Biochemist: The target is a HigA-family addiction module antidote protein from Snodgrassella: MNMHNPCHAGEILKEYLENTSISTAAKHLGVTRTALSRIVNGKTGISADMAVKLSILLNTSPQFWLNLQVNYDLWKASQKSHADVVPLNTALSI

The starting antibody Fv, with chains H: and L: each numbered sequentially, is: VH: QVQLVQSGAEVKKPGSSVKVSCKASGGSFSIYDYSWVRQAPGQGLEYLGYIAYALGETNYNEKFKGRVTITADKSTSTAYMELSSLRSEDTAVYYCARDLLDEGAEGRGLPVWGQGTMVTVSS VL: DVVMTQSPLSLPVTLGQPASISCRSSQSLLDSKGNNLLNWFQQRPGQSPRRLIYKASNRASGVPDRFSGSGSGTDFTLKISRVEAEDVGVYYCMQNLQNPYTFGQGTKLEIK

Predicted complex (target, then binder):
Amino acid sequence: MNMHNPCHAGEILKEYLENTSISTAAKHLGVTRTALSRIVNGKTGISADMAVKLSILLNTSPQFWLNLQVNYDLWKASQKSHADVVPLNTALSI
Amino acid sequence: QVQLVQSGAEVKKPGSSVKVSCKASGGSFSIYDYSWVRQAPGQGLEYLGYIAYALGETNYNEKFKGRVTITADKSTSTAYMELSSLRSEDTAVYYCARDLLDEGAEGRGLPVWGQGTMVTVSS
Amino acid sequence: DVVMTQSPLSLPVTLGQPASISCRSSQSLLDSKGNNLLNWFQQRPGQSPRRLIYKASNRASGVPDRFSGSGSGTDFTLKISRVEAEDVGVYYCMQNLQNPYTFGQGTKLEIK
Repeated sequence: MNMHNPCHAGEILKEYLENTSISTAAKHLGVTRTALSRIVNGKTGISADMAVKLSILLNTSPQFWLNLQVNYDLWKASQKSHADVVPLNTALSI
Repeated sequence: QVQLVQSGAEVKKPGSSVKVSCKASGGSFSIYDYSWVRQAPGQGLEYLGYIAYALGETNYNEKFKGRVTITADKSTSTAYMELSSLRSEDTAVYYCARDLLDEGAEGRGLPVWGQGTMVTVSS
Repeated sequence: DVVMTQSPLSLPVTLGQPASISCRSSQSLLDSKGNNLLNWFQQRPGQSPRRLIYKASNRASGVPDRFSGSGSGTDFTLKISRVEAEDVGVYYCMQNLQNPYTFGQGTKLEIK
């Protein structure tokens, strides 16, 4: 399995909303247009509360939105060096 | 109805490579996984692997031992499958097929298939 | 890999009579939500495969209601209540629980 640059969850949300204005979707979600626009444009992440709201609005599982975000964030973090972090040398009693 | 339109038939020599394209119609591309399946003449169906564009993920059937590469180009709504080090037993029709990205959805299980691309490997 | 085994591999049927195709998997196809991730496909001569059934028993859109699927866990059945001339082709089961997806060997349905 090879990982490449994944999409931000906002890009996927934009495709789900392709025929619905941001203003209309925000009203149905009970959030401001600005808050939703920031998610769609990849400026902020999706909260658990928002993931539940999106799952109801768009007929997905709530895990779908959070999993997209986690996948993107983990890939992005893995592109940075972490060589200064080493395993703890602890004696675990098995 | 969404269509998956594949590139035309190919005749290749052993040891070469082939790259088959699969163009998706419509505006949505990133919400789908694109799978590749082949069928040798008179034989059954064999899964090659998939690309989940939104996840940046590819998965290959180990049977092909690194000979298969699956890619996608969002700007052209096209998925590709490349098979290298071709052998005569790679002669087959190659199909692309599509799944909805959301794993729990009704759109899983390859509901949509391309028309197929015949690849013939002969000397 | 999950091994999918179909029987029979050849199925001659008289027009208007029922047909039944069996598919057995080497392990359970139940997912964590209780769905059986088993699909049935029809491939008419010279055509791409067409999905008939998903999640073991759900008929895909546009598929005639003479096709039905049943089964759970490791044992699954596709039934055609009254075979028509247009039903000639090869039928495949496929599991989509684990990668790689795997297919049965195919059952060739013919009119005798």

Structural biologist: All structures and outcomes here come from computation rather than measurement.

Biochemist: What does H:L55→F do?

Structural biologist: Predicted affinity is essentially unchanged, so the start remains the reference. In CDR-H2, leucine lies against target N71 and makes a backbone hydrogen bond to it. Phenylalanine keeps both interactions and also reaches target N67 and L68, without evident benefit.

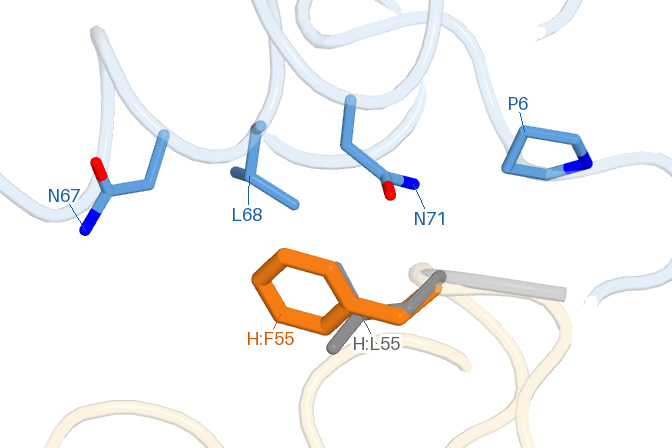
H:L55→F beside target P6, N67, L68 and N71, with the old side chain gray, the new one orange and target residues blue. Each close-up shows one of several predicted models, with close polar atoms joined by dashes; the discussion ignores those that don't recur across predictions.

Biochemist: And H:S30→L, in CDR-H1?

Structural biologist: It is predicted to bind far more tightly and becomes the reference. Leucine gives up serine's side-chain hydrogen bond to target E15, keeps the backbone one, and nestles against target C7, E11 and E15. H:I31 gains a backbone hydrogen bond to target E15, while H:K74 loses its salt bridge there. The added packing and backbone bonding probably outweigh the losses.

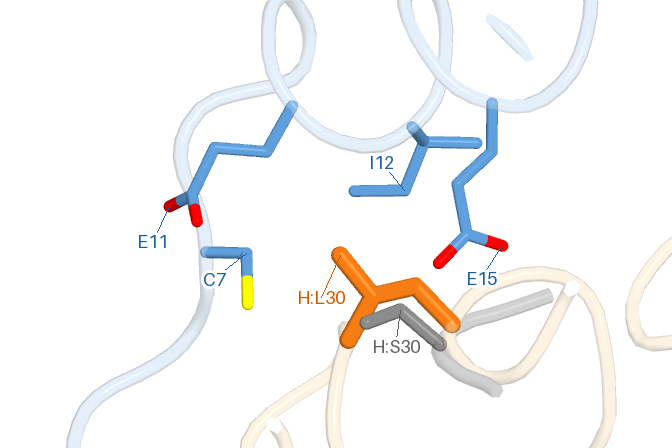
H:S30→L with target C7, E11, I12 and E15.

Biochemist: What about H:S28→G/H:L55→F?

Structural biologist: The pair is computed to be favorable, and both are carried forward. Position 28 only grazes the target before and after. Where H:L55 contacts just target N71, phenylalanine spans target F64, N67, L68 and N71. Its backbone and H:E57 also gain hydrogen bonds to target N71. That broader coverage may help, but H:L55→F alone is neutral in the starting design, so neither replacement can take sole credit.

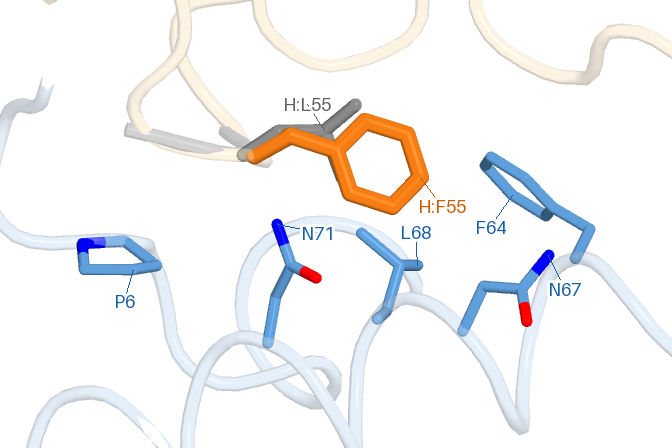
H:L55→F with target P6, F64, N67, L68 and N71.

Biochemist: How does H:L30→Y fare?

Structural biologist: Predicted affinity is much lower. Tyrosine touches leucine's partners plus target I12, but H:F29, H:Y30 and H:I31 all lose their backbone hydrogen bonds to target E15. The bulky ring probably nudges the loop out of position.

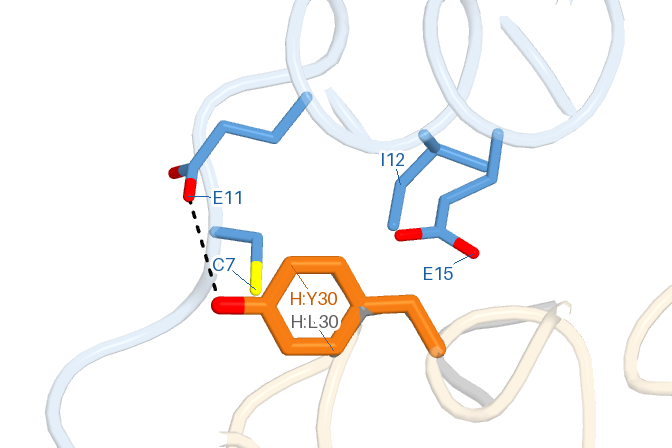
H:L30→Y with target C7, E11, I12 and E15.

Biochemist: What happens with H:G28→K?

Structural biologist: This replacement is predicted to improve binding and joins the reference. Glycine merely brushes target E15 and E18, whereas lysine lies along E18 and forms a salt bridge with it. A long, positive side chain seems to suit this acidic spot, even though H:T58 loses its backbone hydrogen bond with target N2.

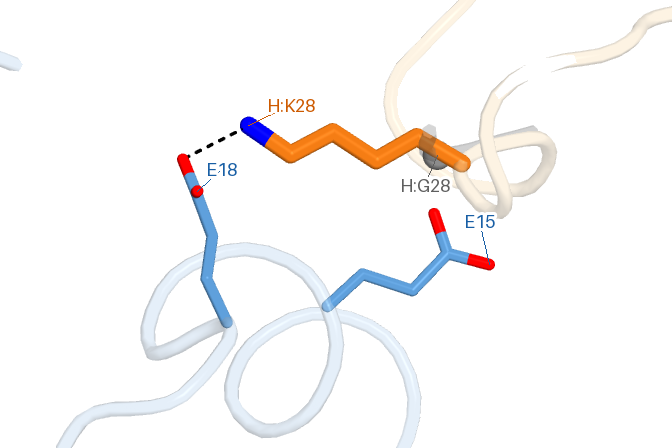
H:G28→K with target E15 and E18.

Biochemist: And H:L100→F/H:R108→E, in CDR-H3?

Structural biologist: The calculation disfavors the pair, so the reference stands. Either residue at 100 hardly reaches target Y16, and neither at 108 has a lasting target contact. Elsewhere, H:D102 gains contact with target T60 and H:A54 loses its packing against target C7. These shifts do not clearly explain the result or say which replacement is responsible.

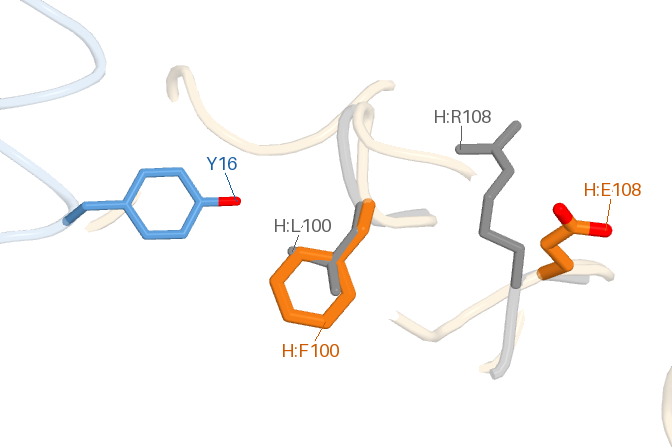
H:L100→F/H:R108→E with target Y16.

Biochemist: What does H:L30→K give?

Structural biologist: It is predicted to bind far more weakly. Lysine forms a salt bridge with target E11 and still touches I12 and E15, but loses leucine's contact with target C7. CDR-H2 also loses interactions with target C7, F64 and N71. A charge pair apparently cannot substitute for leucine's fit in this partly nonpolar site.

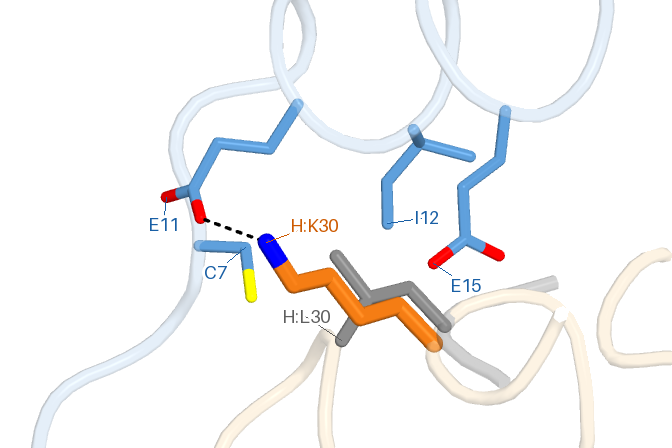
H:L30→K with target C7, E11, I12 and E15.

Biochemist: How about H:I31→V?

Structural biologist: Predicted affinity is lower. Like isoleucine, valine rests against target E15 and Y16 and makes the backbone hydrogen bond to E15, although H:A54 loses its packing on target C7. Being one carbon smaller, valine may fill the space less well, but its contacts do not establish that.

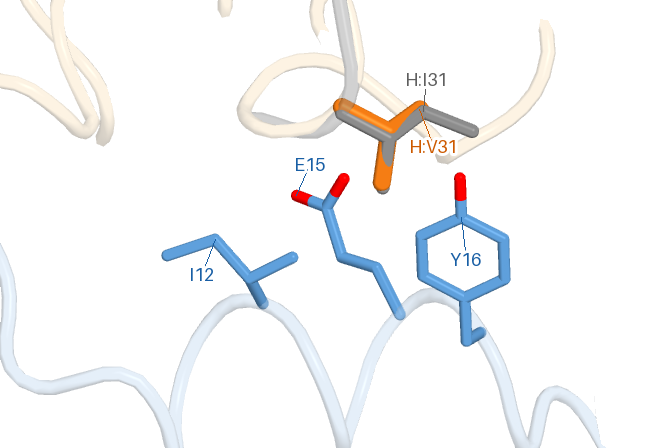
H:I31→V with target I12, E15 and Y16.

Biochemist: And H:I31→H?

Structural biologist: That is computed to be strongly unfavorable. Histidine keeps isoleucine's contacts and adds a hydrogen bond to target E15, yet H:L30 and H:A54 both stop packing against target C7. The polar ring may disturb how its neighbors sit.

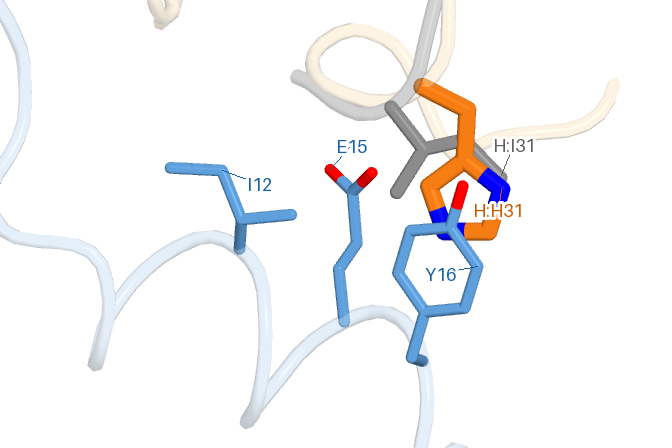
H:I31→H with target I12, E15 and Y16.

Biochemist: What is the effect of H:E57→L?

Structural biologist: Predicted binding is about the same, and the reference keeps glutamate. A hydrogen bond to target N71 is exchanged for nonpolar contact with target M3, perhaps an even trade. H:A54 loses its packing on target C7 here too, so that loss alone is a doubtful explanation for the earlier outcomes.

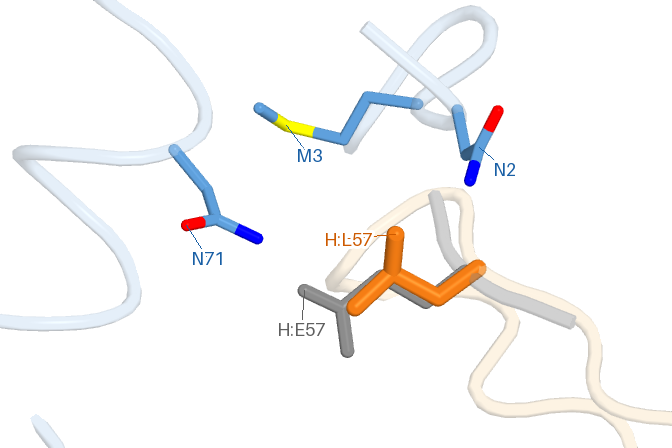
H:E57→L with target N2, M3 and N71.

Biochemist: How does the trial of H:L30→I turn out?

Structural biologist: It is predicted to impair binding severely. Isoleucine touches target C7, E11, I12 and E15 just as leucine does, but the backbone hydrogen bonds from binder positions 29, 30 and 31 to target E15 disappear. Branching next to the backbone probably interferes with the loop shape those bonds require.

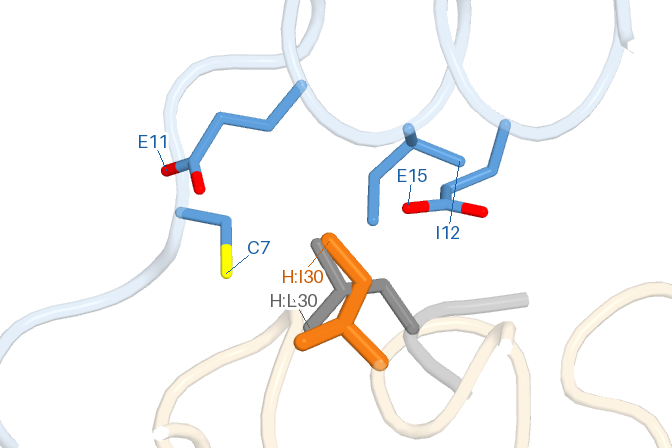
H:L30→I with target C7, E11, I12 and E15.

Biochemist: What about H:Y53→W/H:A54→G?

Structural biologist: This variant is predicted to bind more weakly. Tryptophan leans on target H4 instead of tyrosine's partner, target C7. Glycine keeps the backbone hydrogen bond with target C7 but lacks alanine's methyl group, which touches target C7 and I12. New contacts from H:E57 to target M1 and H:T58 to target N2 apparently do not compensate, and the two replacements cannot be judged separately.

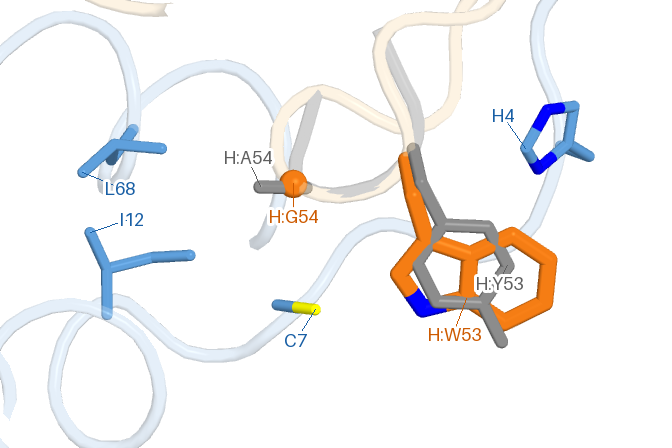
H:Y53→W/H:A54→G with target H4, C7, I12 and L68.

Biochemist: And H:G56→M?

Structural biologist: It is disfavored by the calculation. Methionine lies against target H4, N5 and P6, but glycine's backbone hydrogen bond with H4 is gone. H:F55 also loses contact with target F64, and H:E57 its bond to target N71. A side chain here may shift CDR-H2.

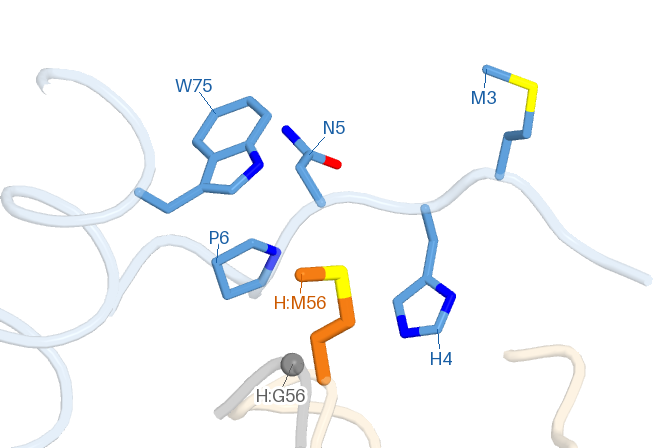
H:G56→M with target M3, H4, N5, P6 and W75.

Biochemist: What does H:G56→R do?

Structural biologist: Predicted affinity is far lower than the reference's. Arginine touches the same residues as methionine and adds a hydrogen bond to the backbone of target N5. It incurs the same losses, plus the packing of H:A54 on target C7. Both trials suggest that a long side chain prevents close backbone pairing here.

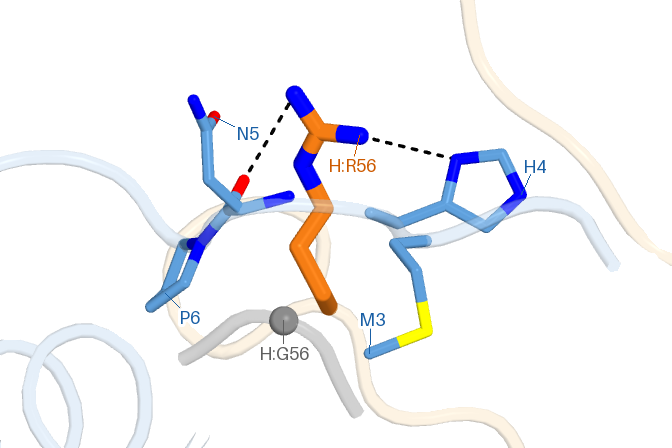
H:G56→R with target M3, H4, N5 and P6.

Biochemist: How about H:G27→D?

Structural biologist: The replacement is computed to be roughly neutral and is not kept. Glycine only skims target E15 and aspartate makes no persistent target contact, so the position seems peripheral.

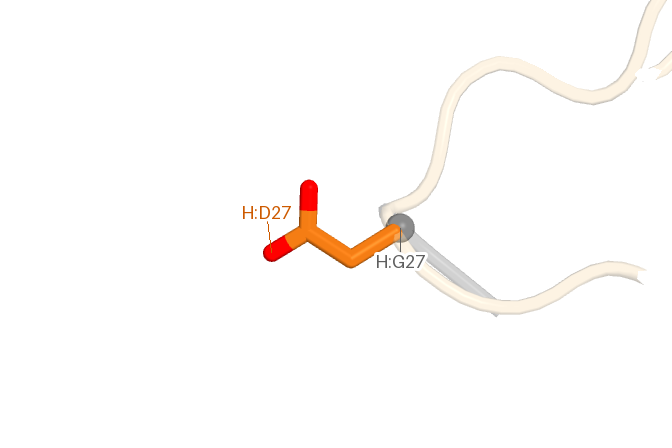
H:G27→D, with no target residue near enough to be drawn.

Biochemist: Which design ranks highest overall?

Structural biologist: The one carrying H:S28→K/H:S30→L/H:L55→F. Its interface is modelled with confidence, and it is predicted to bind far more tightly than the start: VH: QVQLVQSGAEVKKPGSSVKVSCKASGGKFLIYDYSWVRQAPGQGLEYLGYIAYAFGETNYNEKFKGRVTITADKSTSTAYMELSSLRSEDTAVYYCARDLLDEGAEGRGLPVWGQGTMVTVSS VL: DVVMTQSPLSLPVTLGQPASISCRSSQSLLDSKGNNLLNWFQQRPGQSPRRLIYKASNRASGVPDRFSGSGSGTDFTLKISRVEAEDVGVYYCMQNLQNPYTFGQGTKLEIK

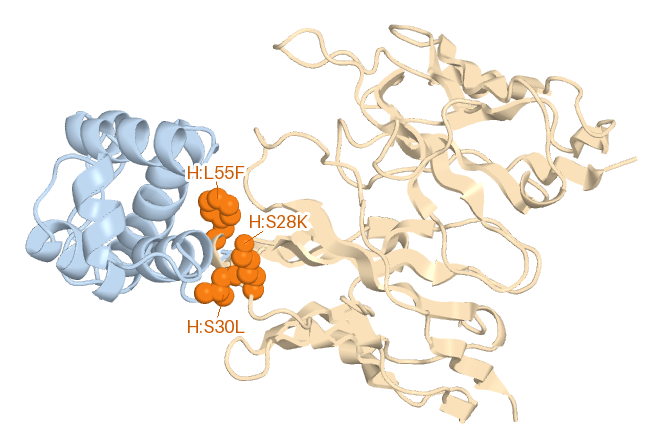
The whole final complex, with the target pale blue, the binder pale orange and side chains differing from the start as orange spheres.

Biochemist: What does this target want from a binder?

Structural biologist: The predictions favor an interface carried by the heavy chain. In CDR-H1, that means backbone hydrogen bonds from positions 29 to 31 to target E15, leucine at 30 against target C7, E11 and I12, isoleucine at 31 against target Y16, and lysine at 28 beside target E18.

In CDR-H2, they favor keeping H:Y53 and H:A54 against target C7, and H:G56 paired with the backbone of target H4. Aromatic H:F55 fits the target helix from F64 to N71, though its individual benefit is uncertain. H:L101 and H:D102 also cover target F64, and H:K74 pairs with target E11.

Binder positions 27 and 57 tolerate the replacements tried. The predictions argue against aromatic, charged or beta-branched residues at 30, smaller or polar ones at 31, and long side chains at 56, especially where new side-chain contacts cost backbone hydrogen bonds to target E15 or H4.